Researcher: The target is a PRD domain-containing protein from Planifilum fimeticola, possibly just one domain of it.

Target sequence: MLNLKAVEEIQHLIDTEETYCKMAETLRNHLRHVDPVKVVSDVKRCLGEVQARLNVAIPKGDLVGVVLHTCCMVDRLVSGDDSVSFKNKRQYIRERFPIYQTVREVFGTLEETYRIELSDDEICYLISFLDGAKREHDE

Starting minibinder, 67 residues: SDVDAAYERARRRLRRAHDAMQALIARKLVAAMPRRQADSLRRLVGELMAWVLELVERELERRYFAR

The two are predicted to dock like this:
Amino acid sequence: MLNLKAVEEIQHLIDTEETYCKMAETLRNHLRHVDPVKVVSDVKRCLGEVQARLNVAIPKGDLVGVVLHTCCMVDRLVSGDDSVSFKNKRQYIRERFPIYQTVREVFGTLEETYRIELSDDEICYLISFLDGAKREHDE
Amino acid sequence: SDVDAAYERARRRLRRAHDAMQALIARKLVAAMPRRQADSLRRLVGELMAWVLELVERELERRYFAR
Repeated sequence: MLNLKAVEEIQHLIDTEETYCKMAETLRNHLRHVDPVKVVSDVKRCLGEVQARLNVAIPKGDLVGVVLHTCCMVDRLVSGDDSVSFKNKRQYIRERFPIYQTVREVFGTLEETYRIELSDDEICYLISFLDGAKREHDE
Repeated sequence: SDVDAAYERARRRLRRAHDAMQALIARKLVAAMPRRQADSLRRLVGELMAWVLELVERELERRYFAR
């Protein structure tokens, strides 16, 4: 009981500049079309804006996956690879329309910066990470 | 000692929470990208999460033992 609270407090260290620098370093050998430092910075900014607008917090443990996924998504889309599909995306969006609008507006800045298009499939995957944030209290 | 026992309990809980987070992230990443990229990205997640675990365990140890 006491140990669980301490573990959660320490996991906040994941959302530090050192960790984002490590993410960029780790991505350097995997991204083909975008600068890893720049894209990590841009994604971090977008995630911060979405969390602020929706008044939600992504669990600090999930930040690694969300940033890595989104950076790889941008790199894929710059290369023209938009083959991702999300099952039942129309229903998923309908049930989460305010979240969908916020995510599309904020991440729309990446569309301009990188000259890419975010399909509803890609937006749905981004929302799916935020659904985890809303359920942080279950644990 | 009592402190050692409390530390080990906290460390085990931390590792379990970390392993659960890593498994969840891996499932979401596989679902969100083409299969040919999934394996190398799973390796990236593993590498980065191992580094995160070291950082968090070091801070946990400092909280229980170090100044």

What is the site like?

Modeller: It is mostly helical. The target offers nonpolar side chains such as I10, I14, V64, L68 and F129, along with charged ones such as E9, K22, R76 and D81. The binder lays two helices, joined by a loop, across this surface. All structures and outcomes here are computed, so any change in binding is a prediction rather than a measurement. Each variant is compared with the parent, the best design up to that point, and mutations always refer to the binder.

Researcher: What does L14E do?

Modeller: The calculation is indifferent to it. In the binder's first helix, L14 only grazes the target's V7 and Q11. The glutamate rests against the target's A6 but also comes near E9, a like charge, so a small gain may offset a small cost. The parent stays.

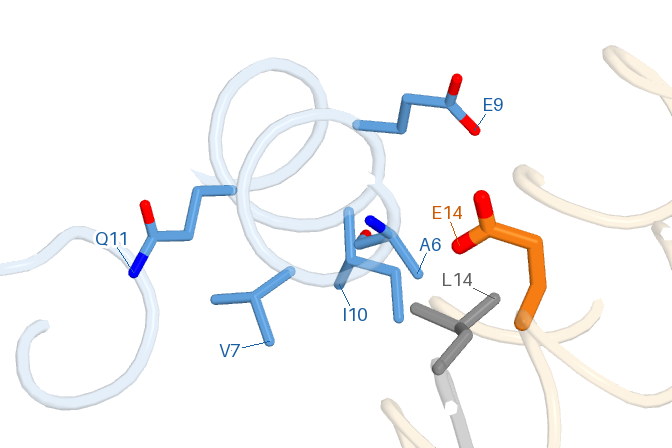
L14E beside the target's A6, V7, E9, I10 and Q11, with the old side chain gray, the new one orange and target residues blue. These views use one predicted model apiece and draw its polar contacts as dashes; only those that persist from model to model count as bonds in the text.

Researcher: And Q37R, in the binder's loop?

Modeller: It is strongly favored by the calculation and becomes the parent. The arginine's own contacts hardly explain that: Q37 brushes the target's R76 and D81, and R37 merely brushes H30. Nearby, though, the binder's M33 now packs against the target's C72, M73 and R76, while the binder's L41 leaves C72. The benefit may come from a reseated loop.

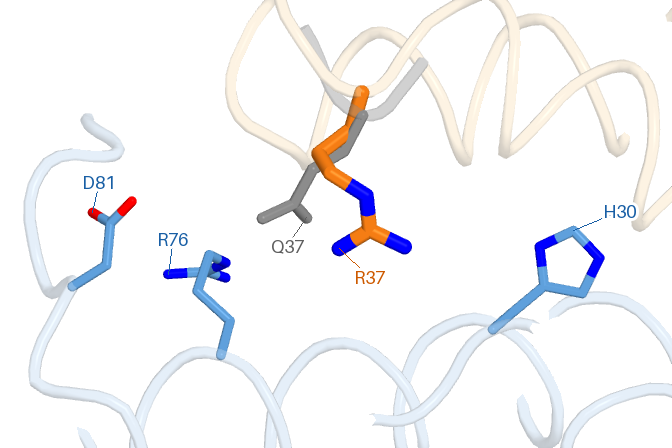
Q37R with the target's H30, R76 and D81.

Researcher: How does L14E fare on this parent?

Modeller: Here the calculation disfavors it, and it is dropped. Both leucine and glutamate lie against the target's V7, while the binder's Y64 loses contact with the target's L2. A charge may suit valine less well, but the contacts give no firm explanation.

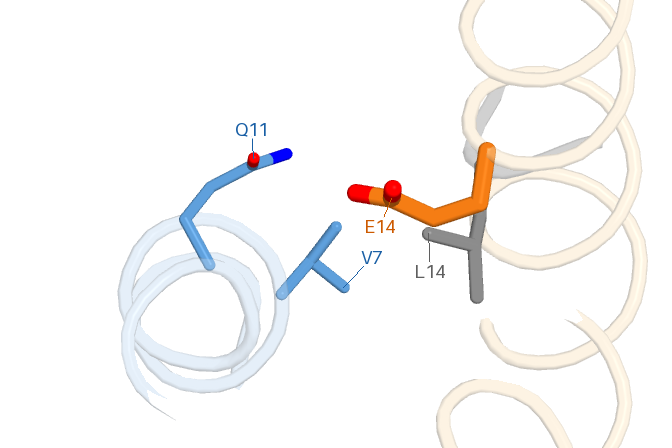
L14E with the target's V7 and Q11.

Researcher: What about M33I+L48P?

Modeller: That variant is strongly disfavored, and the complex cannot be placed with confidence. In the parent, the binder's M33 covers the target's C72, M73 and R76, and its L48 sits among the target's K22, M23, V64 and L68. Proline probably disrupts the binder's second helix, but the branched isoleucine could also fit the loop poorly.

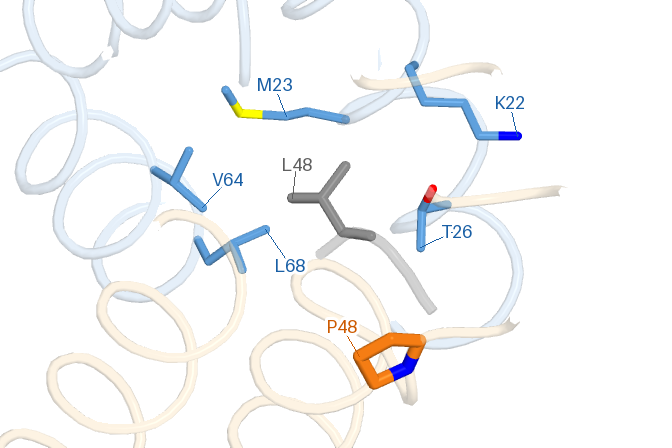
L48P, with the variant laid onto the parent's pose, near the target's K22, M23, T26, V64 and L68.

Researcher: How does K28Q+W51E come out?

Modeller: Heavily disfavored, with no reliable binding arrangement. The parent's K28 hydrogen-bonds to the backbone of the target's S128 and lies on F129, while its W51 covers the target's E18, T19 and K22. Glutamine shortens the first side chain and removes its charge, and glutamate replaces a broad ring with an acid near E18. Either could be responsible.

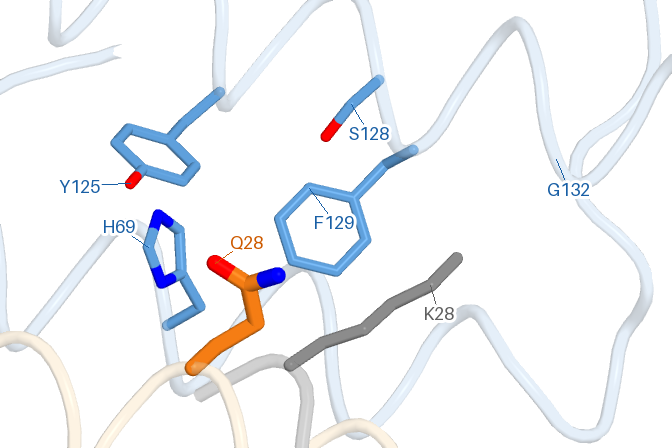
K28Q with the target's H69, Y125, S128 and F129.

Researcher: And R36Q+L48Y?

Modeller: The calculation strongly disfavors the pair and yields no trustworthy pose. Glutamine cannot keep the salt bridge from the binder's R36 to the target's D81. Tyrosine brings bulk and a hydroxyl to where leucine meets the target's M23, V64 and L68. The two effects cannot be separated.

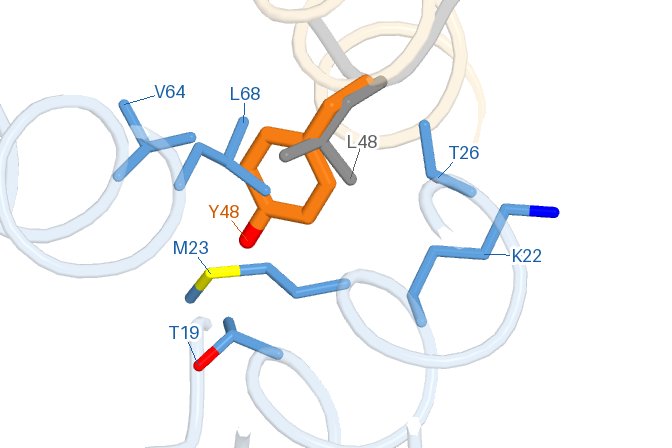
L48Y with the target's T19, K22, M23, T26, V64 and L68.

Researcher: What happens with L14Y+R63W?

Modeller: It is disfavored by a wide margin. Position 14 trades the target's V7 for A6, E9 and I10, with a hydrogen bond to E9. The binder's R63 had a salt bridge to that glutamate and touched I10, whereas W63 finds no lasting partner. The pose shifts: the binder's A17 gains the target's A6 and V7, its M21 moves from G61 to V7, and its I25 leaves V64 and G65. The new contacts apparently fail to repay those lost.

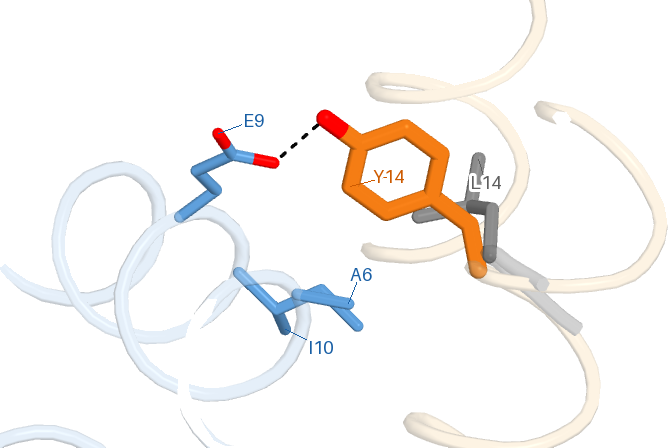
L14Y, with the old binder laid onto the new pose, beside the target's A6, E9 and I10.

Researcher: What about M33H+W51Y?

Modeller: The calculation favors this variant, making it the new parent. Histidine keeps methionine's packing on the target's C72 and M73, adds H69, and hydrogen-bonds to H69 and R76. A ring with polar nitrogens plausibly suits this mixed patch. Y51 retains the target's T19 and K22 but gives up E18.

Around them, the binder's A32 gains a backbone hydrogen bond to the target's R76, and its M49 reaches V64. The binder's R36 swaps its D81 salt bridge for a hydrogen bond to the target's H30 backbone, while its P34 leaves R76 and its S40 stops bonding to H30. Neither mutation can be credited alone.

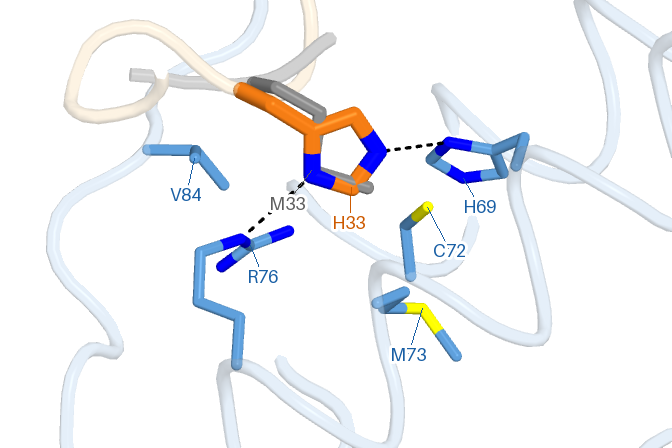
M33H with the target's H69, C72, M73, R76 and V84.

Researcher: What does L14E do in this background?

Modeller: It comes out level, so the parent stands. L14 now has no stable target contact, and glutamate only skims the target's I10. The binder's L55 loses the target's L13 without evident cost.

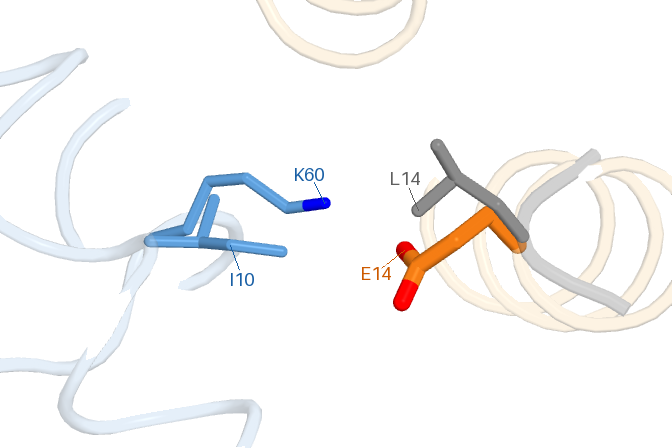
L14E with the target's I10 and K60.

Researcher: And R16E?

Modeller: The charge reversal is neither favored nor disfavored. Neither side chain at this first-helix position holds on to the target, which probably explains the tolerance, although the binder's E47 slips off the target's T26.

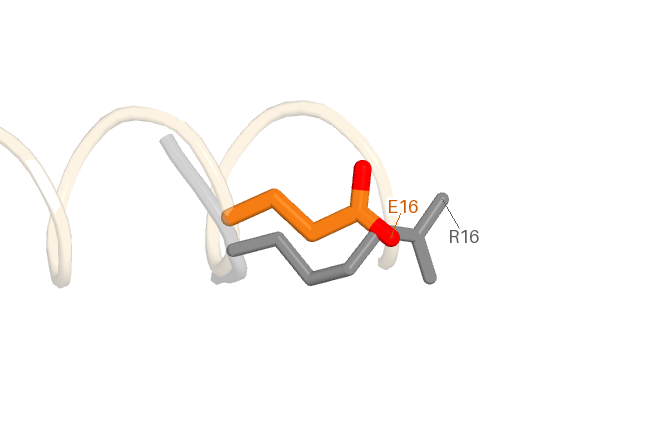
R16E, with no target residue close enough to be drawn.

Researcher: How is L48F received?

Modeller: About equally with the parent, which is retained. Phenylalanine keeps the target's K22, M23 and V64 and exchanges L68 for T19. The binder's E47 trades the target's T26 for a hydrogen bond to H30, and its Y64 gains L2, but its L44 loses L68 and its M49 loses V64. A larger nonpolar side chain seems to fit, at the price of rearranging its neighbors.

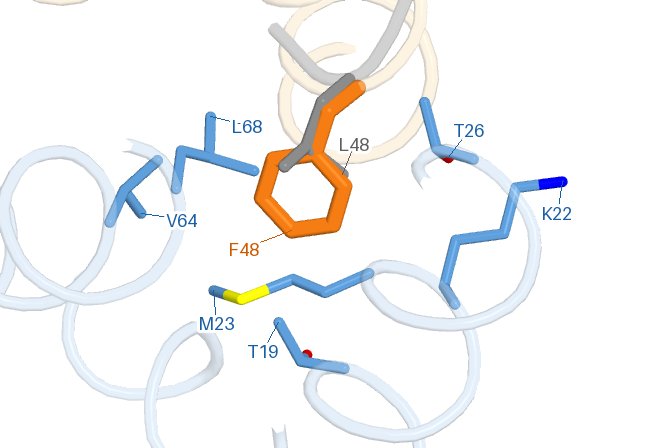
L48F with the target's T19, K22, M23, T26, V64 and L68.

Researcher: What about A10E+L14E?

Modeller: The calculation sees little difference. The binder's A10 rests on the target's L2, while E10 just reaches A6. Previously unengaged, position 14 now grazes the target's V7 and I10, and the binder's L55 again leaves L13. Both acids appear too peripheral to matter much in this parent.

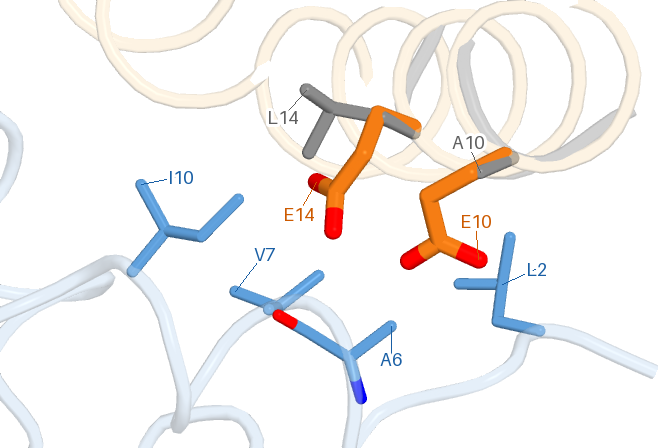
A10E+L14E with the target's L2, A6, V7 and I10.

Researcher: And R35D+E47D?

Modeller: Neutral as well. In the binder's loop, R35 pairs with the target's D81. Aspartate instead packs and forms a salt bridge with the target's R76, though it lies close to D81's like charge. The shorter D47 keeps only a faint touch on the target's T26. With opposite charges side by side, the target seems able to partner either sign.

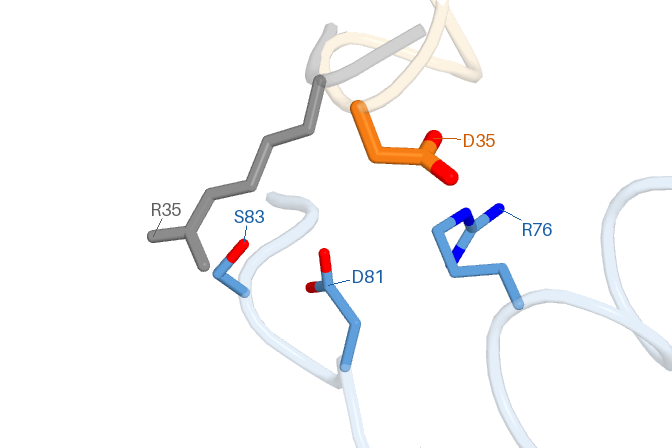
R35D with the target's R76, D81 and S83.

Researcher: What does V56I change?

Modeller: Nothing appreciable in the calculation. Both side chains pack from the binder's second helix onto the target's I10, and the extra carbon finds no new partner.

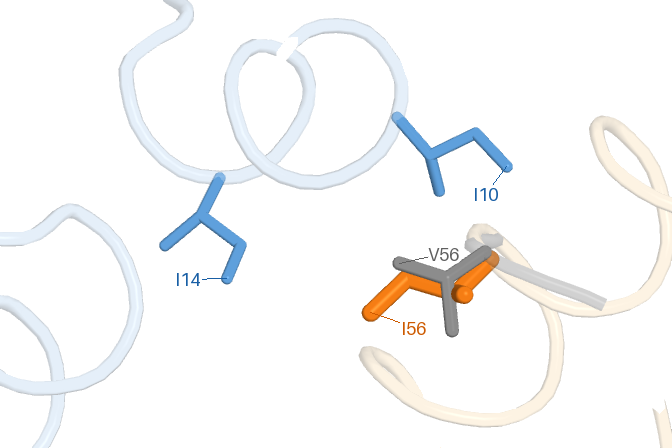
V56I with the target's I10 and I14.

Researcher: How about A10V?

Modeller: It ties with the parent. Valine loses alanine's contact with the target's L2 and makes no lasting replacement, and the binder's L55 comes off the target's L13. Those contacts look dispensable.

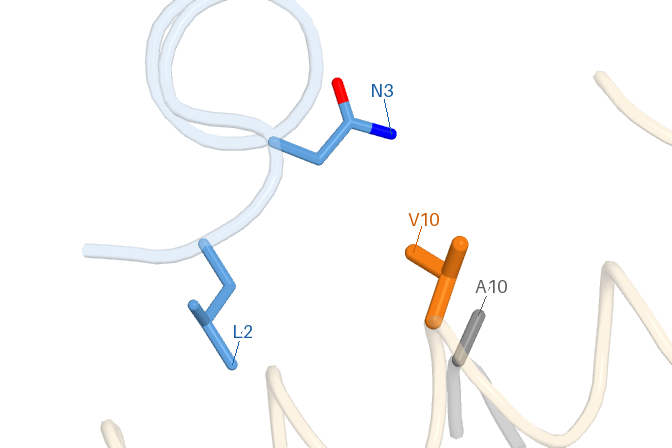
A10V with the target's L2 and N3.

Researcher: And R27N?

Modeller: The calculation has no preference, and the parent is kept. Neither residue steadily engages the target. Elsewhere, the binder's L29 gains the target's G65, its P34 regains R76, and its R36 returns from the H30 backbone to D81, suggesting that the loop has comparable alternative arrangements.

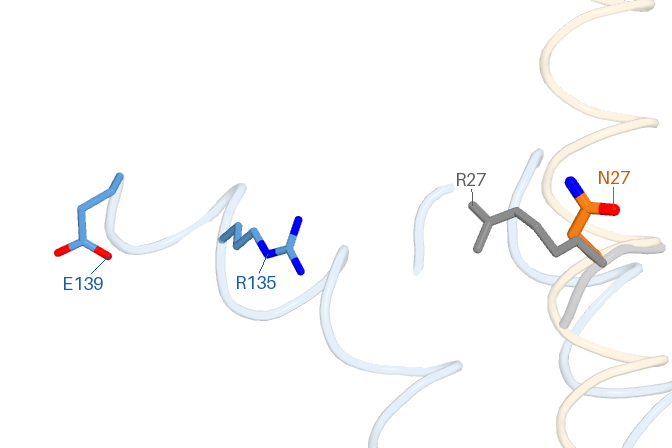
R27N with the target's R135 and E139.

Researcher: What about R27N+K28P?

Modeller: That combination is strongly disfavored, leaving no dependable pose. Since R27N alone is neutral, proline is the likely cause. It cannot reproduce lysine's hydrogen bond to the target's S128 backbone or its long contact with F129, and it may also distort the binder's first helix.

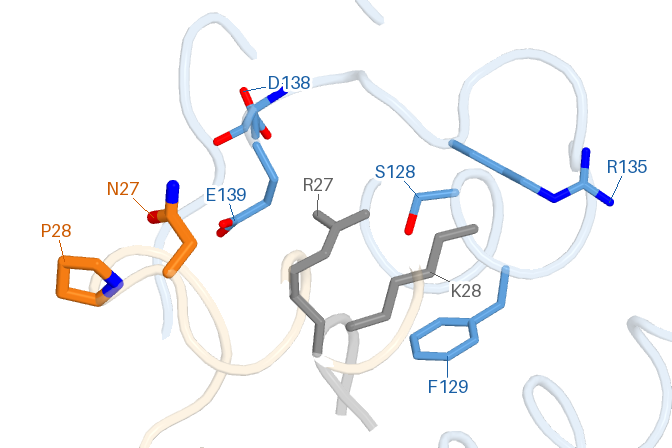
R27N+K28P, with the variant laid onto the parent's pose, near the target's S128, F129, R135, D138 and E139.

Researcher: How does V56T fare?

Modeller: It is essentially even with the parent. Threonine has valine's branched shape and still packs on the target's I10, though the binder's M49 loses the target's V64. Shape may count for more here than a wholly nonpolar surface.

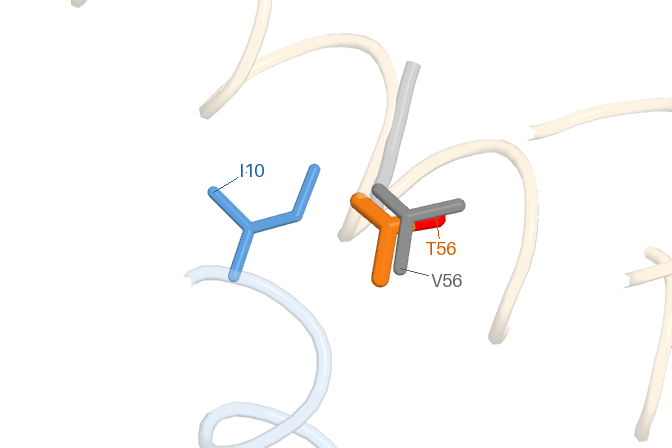
V56T with the target's I10.

Researcher: Which design is best overall?

Modeller: The one carrying Q37R+M33H+W51Y. The calculation strongly favors it over the start, and its interface is predicted with confidence.

Final sequence: SDVDAAYERARRRLRRAHDAMQALIARKLVAAHPRRRADSLRRLVGELMAYVLELVERELERRYFAR

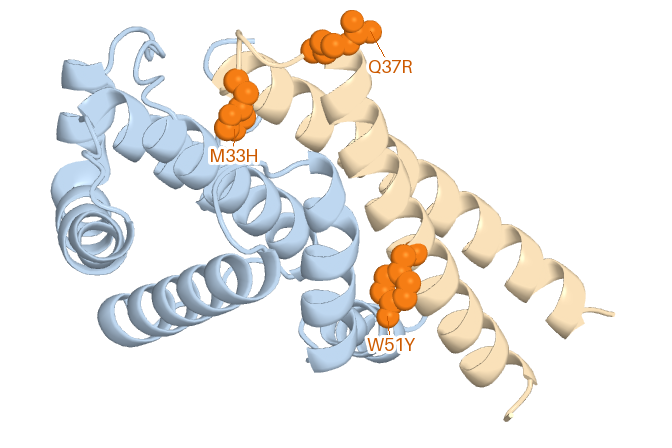
The final complex, with the target pale blue, the binder pale orange and side chains that differ from the start as orange spheres.

Researcher: So what does this target want from a binder?

Modeller: The predictions favor a largely nonpolar helical face with well-placed polar contacts. The binder's I25, L29, L44 and L48 cover the target's surface around V64 and L68, with leucine or phenylalanine acceptable at 48. The binder's V52, V56 and L60 continue along the target's I14 and I10, and position 56 accepts valine, isoleucine or threonine.

Both improvements involve the binder's loop. The predictions favor arginine at 37, apparently indirectly, and histidine at 33, packing and hydrogen-bonding between the target's H69 and R76, together with a tyrosine at 51 over T19 and K22. They also support keeping the binder's K28 against the target's S128 and F129, and its R63 paired with E9, although these were changed only in pairs.

The combinations to avoid are those that put proline in a contacting helix, pair an acid at 51 with loss of K28, or place tyrosine at 48 while removing R36. Tyrosine at 14 with tryptophan at 63 is also predicted to harm binding. Binder positions 10, 16 and 27 tolerate the changes tried without benefit, and glutamate at 14 is at best neutral.